# A nanobody against D-alanyl carrier protein

The surface we are looking at belongs to D-alanyl carrier protein from Bacillota. Our nanobody covers a largely hydrophobic helical face, along with neighboring loops that carry charged side chains. All structures and outcomes here come from computation, and none from experiment.

The target: MREKILDILCQVCGSEEIRENPDVELYETGLLDSFGTVQLLVAIEEELHMAIPISEIDREMWATPHKIIKFIEERR

The starting nanobody: QVQLVETGGGLVQAGGSLRLSCAASGNFESIDIQGWYRQAPGKQRELVAAIDSDDGTRYADSVQGRFTISRDNAKNAVYLQMNSLTPEDTAVYFCNAFDDDSAEGRFLELYWGQGTQVTVSS

Backbone model:
Amino acid sequence: MREKILDILCQVCGSEEIRENPDVELYETGLLDSFGTVQLLVAIEEELHMAIPISEIDREMWATPHKIIKFIEERR
Amino acid sequence: QVQLVETGGGLVQAGGSLRLSCAASGNFESIDIQGWYRQAPGKQRELVAAIDSDDGTRYADSVQGRFTISRDNAKNAVYLQMNSLTPEDTAVYFCNAFDDDSAEGRFLELYWGQGTQVTVSS
Repeated sequence: MREKILDILCQVCGSEEIRENPDVELYETGLLDSFGTVQLLVAIEEELHMAIPISEIDREMWATPHKIIKFIEERR
Repeated sequence: QVQLVETGGGLVQAGGSLRLSCAASGNFESIDIQGWYRQAPGKQRELVAAIDSDDGTRYADSVQGRFTISRDNAKNAVYLQMNSLTPEDTAVYFCNAFDDDSAEGRFLELYWGQGTQVTVSS
């Protein structure tokens, strides 16, 4: 689960550093933008076979790899 | 609610071209990203092309240089021009639209169309 989410994040953001720094600020550093956000949402739904409640998300809840993993695991 | 309807799919020979249209209706005023995804039988849905509100674009590597995404704000429509088609482009093509509130830092919704079939024969 966690490893799949990290794989998706590395692909979408184009950076393997994410695996070693799960507290990196994705939007503030520019690793993730609106294009990447949509790609991430779609990839998580397809690879994890789950519906993401998009309206429950603000950017603070998705600001780091750790927070994204926590969000997904709490709703599994 | 926002509704997206794809048109323009069909059967075409390899090397041919098609143009897909995605018409949007409903209450959608702050769409940030619009795009096209495709799904071949037995495969996951994958990105084809996307466009943002500033006309910035992104393309999958497999379609770069062959496909062009564009938008007509007056018609609330997004287009995908597909040239130099190959059988590997055969899939159901879905348009989507991402509604978010950048000023408030909130996601709102990701809307999808029903899909249009594109079949490329050799």

Residues are numbered sequentially along each chain, without an antibody numbering scheme. Every swap is in the nanobody, and each variant is built on, and compared with, the best design so far.

## Phe98→Leu, Phe107→Leu, Leu110→Phe

We begin in CDR3. Phe98 rests on the target's Thr37, Val38 and Leu41. Phe107 lies against target Thr37, Ile54, Ile57 and Trp62, and makes a backbone hydrogen bond with Ile57. Leu110 only grazes the target.

This variant is predicted to bind far more weakly, and we drop it. No reliable pose emerges. Plausibly, leucines cannot fill the space of the two rings, though the added bulk at 110 could also matter.

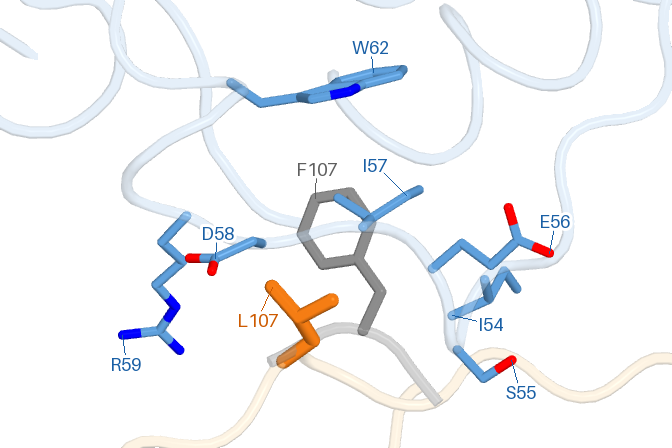
Phe107→Leu near target Ile54, Ile57 and Trp62, with the old side chain gray, the new one orange and the target's residues blue. These views use one predicted model apiece and draw its polar contacts as dashes; the discussion ignores those that don't recur across predictions.

## Ile33→Val

Ile33, in CDR1, sits against the target's Ser34, Phe35 and Val38. Shortening it is predicted to be harmless, but brings no gain, so isoleucine stays. Valine reaches the same residues, and the nanobody's Leu110 settles onto target Val38. A smaller branched hydrophobe seems sufficient here.

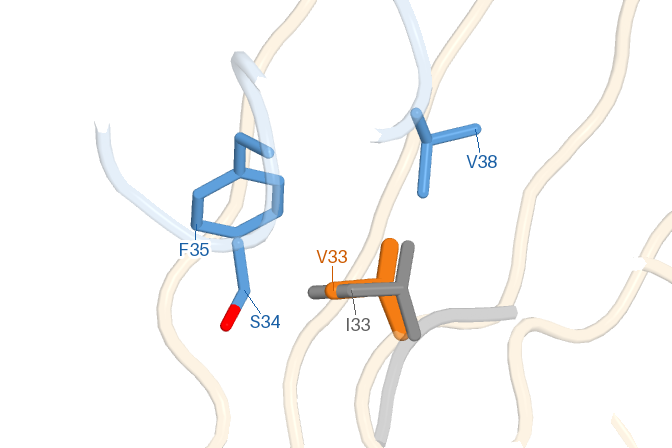
Ile33→Val beside target Ser34, Phe35 and Val38.

## Ile33→Asn, Leu108→Ile, Glu109→Phe

Now Ile33 turns polar, while two CDR3 residues that just brush target Ile54 change with it.

The combination underperforms in silico and is set aside. Asn33 retains only target Phe35, and neither new CDR3 residue makes steady contact. The nanobody's Asp32 also loses its hydrogen bond to target Ser34. Despite new framework bonds to target Glu46 and Glu47, an amide is probably a poor substitute on this hydrophobic patch.

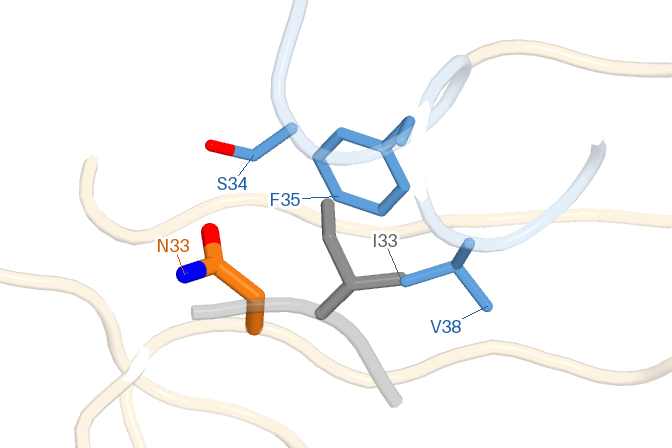
Ile33→Asn beside target Ser34, Phe35 and Val38.

## Ser102→Asp, Phe107→Lys, Leu108→Ile

In CDR3, Ser102 has no steady partner, Leu108 is at the fringe, and Phe107 fills the site around target Ile57 and Trp62.

Predicted binding falls sharply, so none of these is kept. Ile108 gains target Ile54, but Asp102 and Lys107 hold on to nothing, and the backbone bond from nanobody Gly105 to target Arg59 disappears. The likeliest cause is a charge where a hydrophobic ring used to anchor the loop.

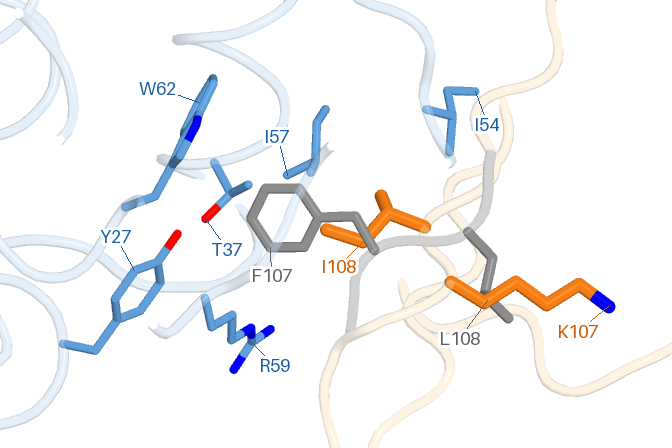
Phe107→Lys and Leu108→Ile, with target Thr37, Ile54, Ile57 and Trp62.

## Asp52→Asn, Gly105→Phe, Arg106→Lys

Asp52, in CDR2, leans on target Phe35. Gly105 makes that backbone bond with target Arg59, and Arg106 skims target Ile57 and Asp58.

In silico, this is a draw, and we keep what we had. Asn52 still meets Phe35, Lys106 remains peripheral, and Phe105 preserves the bond while lying against Arg59. Since the bond belongs to the main chain, it can apparently survive a large side chain.

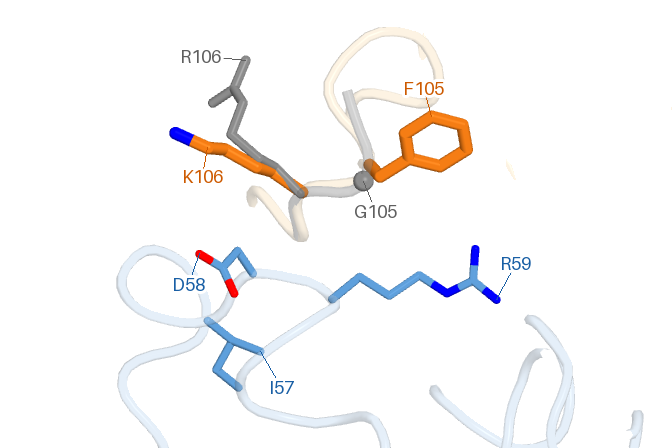
Gly105→Phe and Arg106→Lys near target Ile57, Asp58 and Arg59.

## Ser53→Arg, Asp100→Glu, Ser102→Leu

Neither Ser53 in CDR2 nor Ser102 in CDR3 touches the target steadily. Asp100, also in CDR3, hardly reaches target Ser34 and Arg59.

This variant is predicted to bind far more tightly, and all three swaps go forward in the new best design so far. Glu100 forms a hydrogen bond to Ser34 and a salt bridge with Arg59. Leu102 only grazes that pair, and Arg53 has no steady contact. Glutamate's extra methylene probably brings the carboxylate within range, although this variant cannot separate the three contributions.

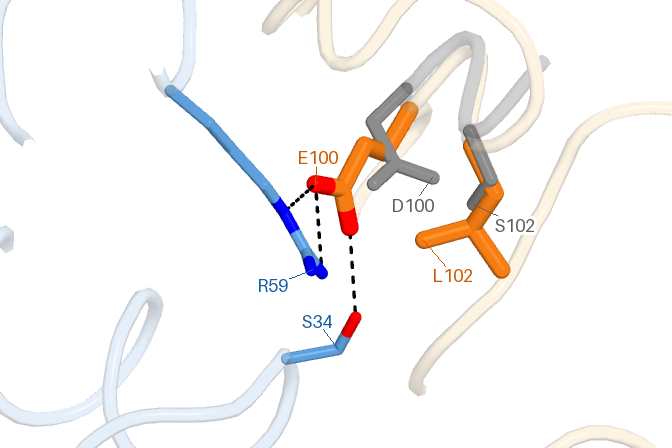
Asp100→Glu and Ser102→Leu beside target Ser34 and Arg59.

## Ala50→Asp, Ile51→Thr, Gly105→Arg

In CDR2, Ala50 lies against target Phe35 and Ile51 is barely in reach of it. Gly105 supplies the backbone bond to target Arg59.

Together these swaps are predicted to be very harmful, and are discarded. Asp50 leaves Phe35 to hydrogen-bond with target Gln39, Thr51 stays marginal, and Arg105 loses the backbone bond. The nanobody shifts, and its Ile33 comes off the target. An acid beside the aromatic ring, or one arginine facing another, could be responsible.

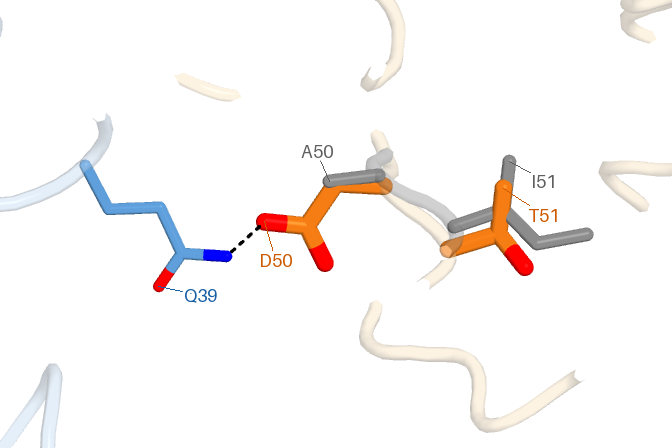
Ala50→Asp and Ile51→Thr with target Gln39, the old binder laid onto the new pose.

## Ile33→Ser, Phe98→Arg, Gly105→Arg

Ile33 and Phe98 both cover target Val38, while Gly105 pairs with the backbone of target Arg59.

The variant underperforms in silico, and we leave it. Ser33 loses steady contact, and Arg98 moves to target Ser34 and Ile54. Arg105 still makes a backbone bond, but both new arginines lie close to the positive Arg59. The nanobody's Phe107 also slips off target Trp62. Lost hydrophobic cover and charge repulsion probably both contribute.

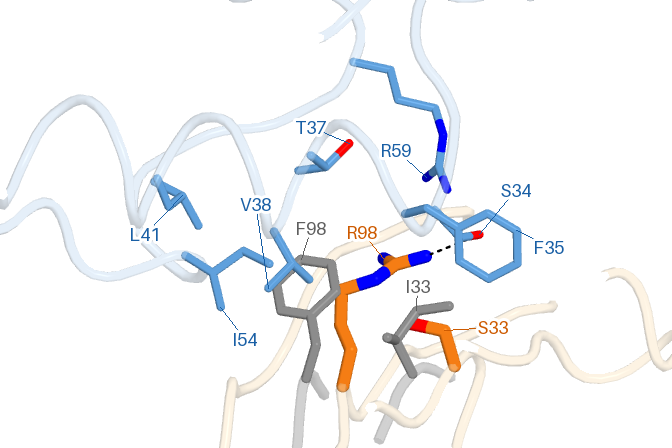
Phe98→Arg and Ile33→Ser, with target Ser34, Val38, Ile54 and Arg59.

## Leu102→Ile

Leu102 sits at the edge of the interface, lightly touching target Ser34 and Arg59. The swap leaves predicted binding essentially unchanged, so leucine remains. Ile102 has no steady contact at all, which suggests that leucine's glancing touch contributes little.

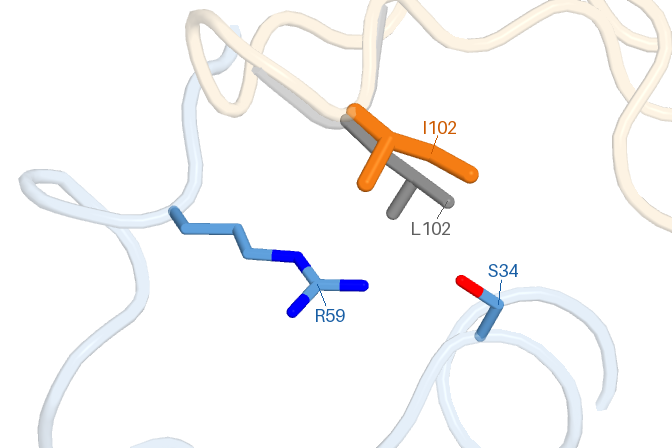
Leu102→Ile near target Ser34 and Arg59.

## Arg58→Tyr, Phe98→Thr, Arg106→Lys

Arg58, in CDR2, forms a salt bridge with target Asp33 and lies against target Phe35. Phe98 covers the target's helix, and Arg106 is peripheral.

Weaker binding is predicted, and the swaps are not retained. Tyr58 keeps Phe35 but cannot make the salt bridge, and Thr98 scarcely reaches target Val38 and Ile54. Lys106 stays marginal. Framework Arg45 gains salt bridges to target Glu45 and Glu46, which apparently do not make up for the losses.

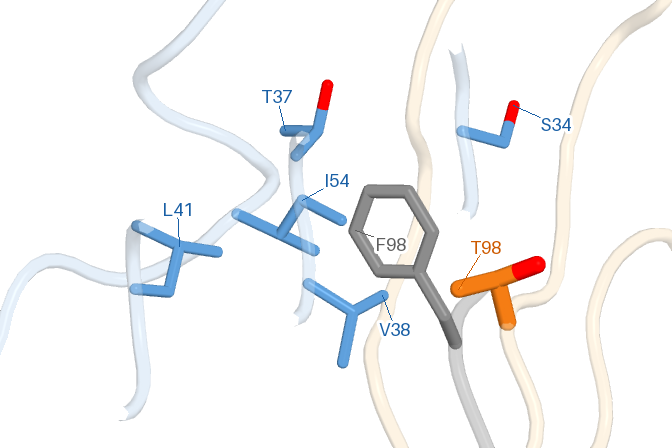
Phe98→Thr with target Thr37, Val38, Leu41 and Ile54.

## Asp32→Asn

Asp32, in CDR1, hydrogen-bonded to target Ser34 at the start, but has no steady contact in the best design so far.

The amide outperforms the acid in silico, and we carry it forward. Asn32 restores the bond to Ser34, and nanobody Phe107 adds contact with target Asp58. Because this is a lone swap, we can credit it. Asparagine can both donate and accept hydrogen bonds, and it may help to remove a negative charge near Glu100, which shares the same serine.

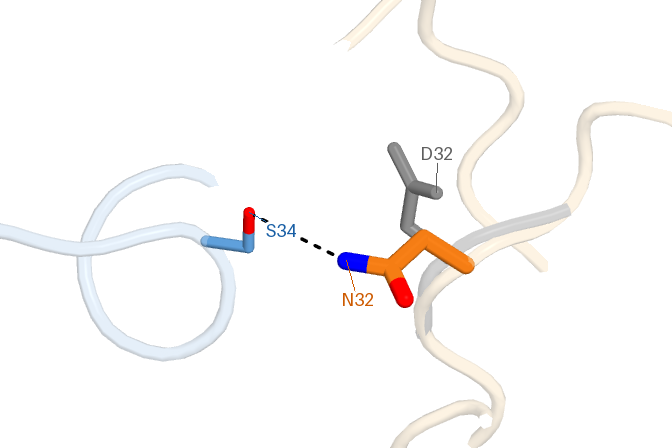
Asp32→Asn beside target Ser34.

## Arg58→Lys, Glu100→Leu, Phe107→Arg

Arg58 and Glu100 form salt bridges with target Asp33 and Arg59, respectively, and Phe107 occupies the site by target Trp62.

Here the variant badly underperforms in silico and is dropped. It has no dependable pose to inspect. Leucine cannot form a salt bridge and arginine is ill suited to a hydrophobic site, but we cannot divide the blame.

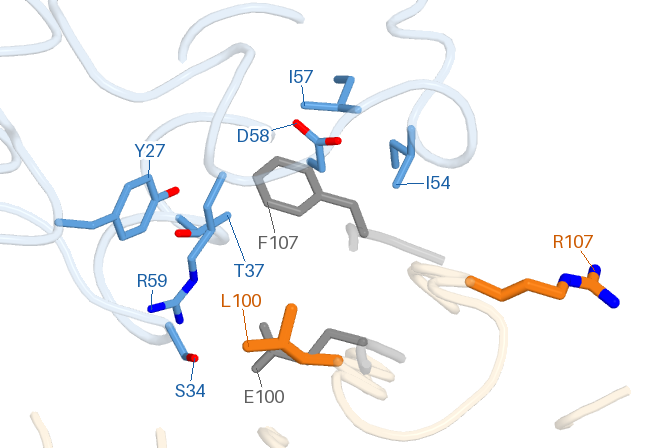
Phe107→Arg and Glu100→Leu, laid onto the earlier design's pose, with target Ser34, Ile54, Ile57 and Arg59.

## Asn32→Phe, Arg53→Ile, Thr57→Lys

Asn32 hydrogen-bonds to target Ser34. In CDR2, Arg53 has no steady partner and Thr57 just brushes target Phe35.

This set is predicted to be harmful, so it goes no further. Phe32 touches Ser34 but cannot bond to its hydroxyl, and nanobody Phe107 loses target Asp58. Ile53 and Lys57 remain as detached as their predecessors, making the lost hydrogen bond the most visible explanation.

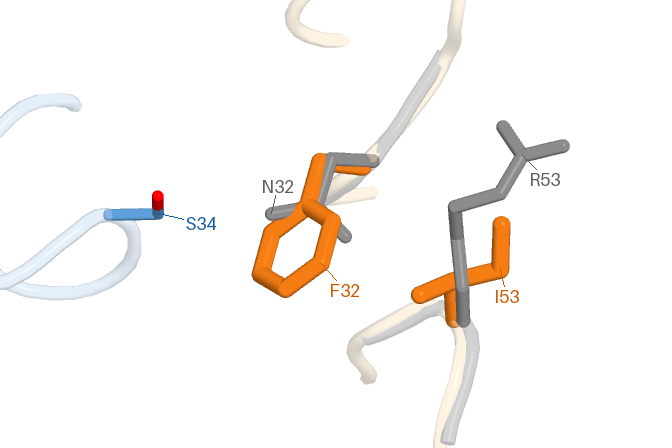
Asn32→Phe and Arg53→Ile, with target Ser34.

## Arg58→Leu, Phe98→Tyr, Leu110→Phe

Arg58 engages target Asp33 and Phe35. Phe98 and Leu110 now both rest on target Val38.

The prediction is for much weaker binding, and we keep none of it. No trustworthy pose is found. Leucine gives up the salt bridge, and two larger side chains may crowd the helix, but without contacts this remains conjecture.

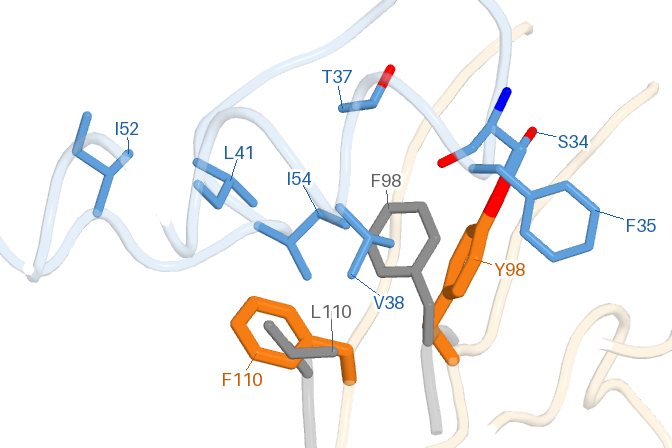
Phe98→Tyr and Leu110→Phe near target Thr37, Val38, Leu41 and Ile54.

## Ile33→Val, Gly56→Asn, Glu109→Ala

Ile33 contacts target Ser34, Phe35 and Val38. Gly56 in CDR2 skims Phe35, and Glu109 skims target Ile54.

These swaps are predicted to be harmless, with no advantage, and the best design so far stands. Val33 loses Val38 this time, Asn56 comes to rest on Phe35, and Ala109 stays at the margin. The small gain and loss may cancel, or both may matter little.

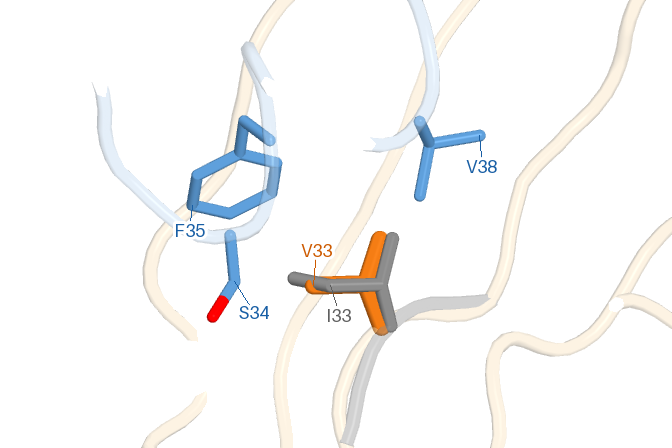
Ile33→Val with target Ser34, Phe35 and Val38.

## Asp52→Glu, Gly105→Phe, Phe107→Trp

Asp52 leans on target Phe35, while Gly105 and Phe107 make backbone bonds with target Arg59 and Ile57.

A large loss of binding is predicted, and the variant is rejected. Glu52 keeps its contact and Phe105 lies on Arg59. Trp107 reaches target Tyr27 and Arg59 but leaves Ile54 and Asp58. Both backbone bonds vanish, as does the salt bridge from nanobody Glu100. Since Phe105 was tolerated earlier, the larger indole may be displacing the loop.

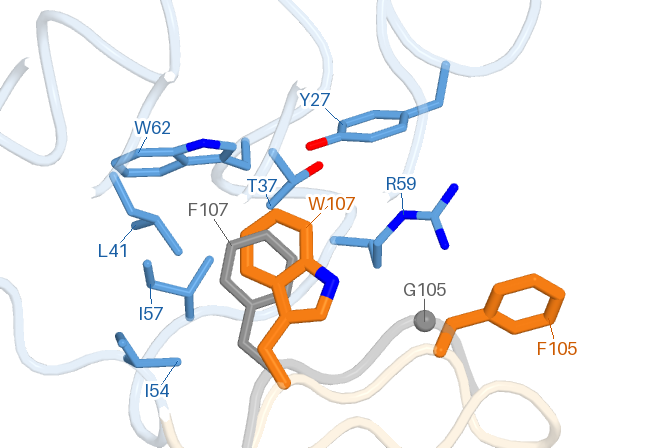
Phe107→Trp and Gly105→Phe, with target Tyr27, Ile54, Ile57, Arg59 and Trp62.

## Gly56→Ala, Phe98→Tyr, Phe107→Trp

Gly56 is just within reach of target Phe35. Phe98 covers the helix around target Val38, and Phe107 fills the adjoining site.

This combination also underperforms heavily in silico, and is not kept. Ala56 gains Phe35, but Tyr98 holds only Val38. Trp107 again loses target Ile54, Asp58 and the backbone bond to Ile57. Being aromatic seems insufficient, and the size and polarity of the rings probably matter too.

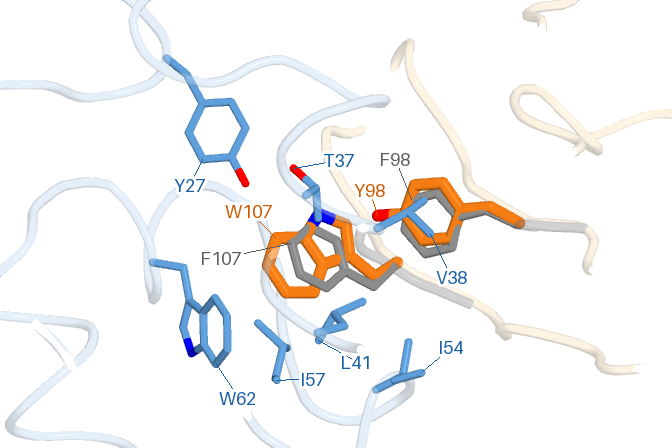
Phe107→Trp and Phe98→Tyr, with target Thr37, Val38, Ile54, Ile57 and Trp62.

## Gly56→Pro, Phe107→Lys, Leu110→Tyr

Gly56 borders target Phe35, Phe107 sits against target Ile57 and Trp62, and Leu110 rests on target Val38.

The result is predicted to be very harmful, and we discard it. No convincing pose forms. Lysine at 107 is again a suspect, though proline could distort the CDR2 turn and tyrosine could crowd the helix.

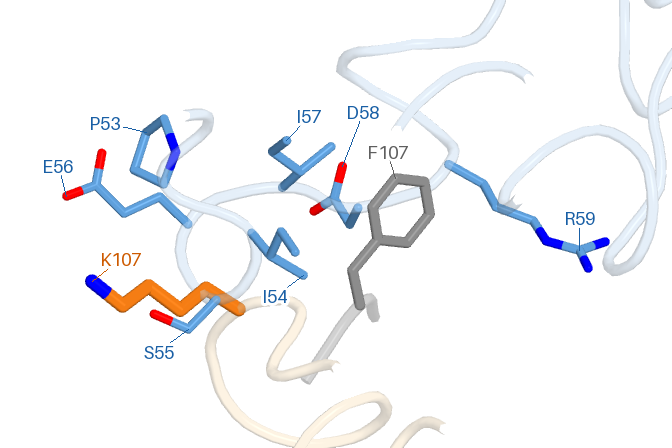
Phe107→Lys, laid onto the earlier design's pose, near target Ile54, Ile57, Asp58 and Arg59.

## What this target wants

The best design overall carries Asp32→Asn, Ser53→Arg, Asp100→Glu and Ser102→Leu. It is predicted to bind far more tightly than the starting nanobody, with a confidently modelled interface.

Its sequence: QVQLVETGGGLVQAGGSLRLSCAASGNFESINIQGWYRQAPGKQRELVAAIDRDDGTRYADSVQGRFTISRDNAKNAVYLQMNSLTPEDTAVYFCNAFDEDLAEGRFLELYWGQGTQVTVSS

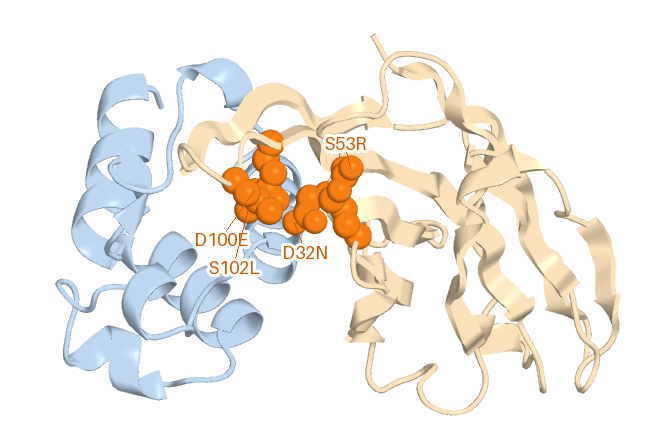
The final complex, with the target pale blue, the nanobody pale orange and the side chains that differ from the start as orange spheres.

The predictions favor a hydrophobic center, with phenylalanine at nanobody position 98 over target Thr37, Val38 and Leu41, and at 107 against target Ile54, Ile57 and Trp62. Every variant replacing either ring fares worse, although always alongside other swaps. Position 33 suits isoleucine or valine, and Ala50 and Leu110 fit beside target Phe35 and Val38. Framework Tyr37, Leu47 and Trp112 extend the cover along the helix, with Gln44 and Arg45 meeting target Glu46.

Around that center, they favor polar groups of the right length and charge: asparagine at 32 for target Ser34, glutamate at 100 for target Ser34 and Arg59, and arginine at 58 for target Asp33. The CDR3 backbone should stay paired with target Ile57 and Arg59, while fringe positions such as 102, 106 and 109 allow some latitude.

What the predictions discourage is polar or charged side chains in the hydrophobic center, larger rings at 98, 107 or 110, and positive charge next to the target's Arg59.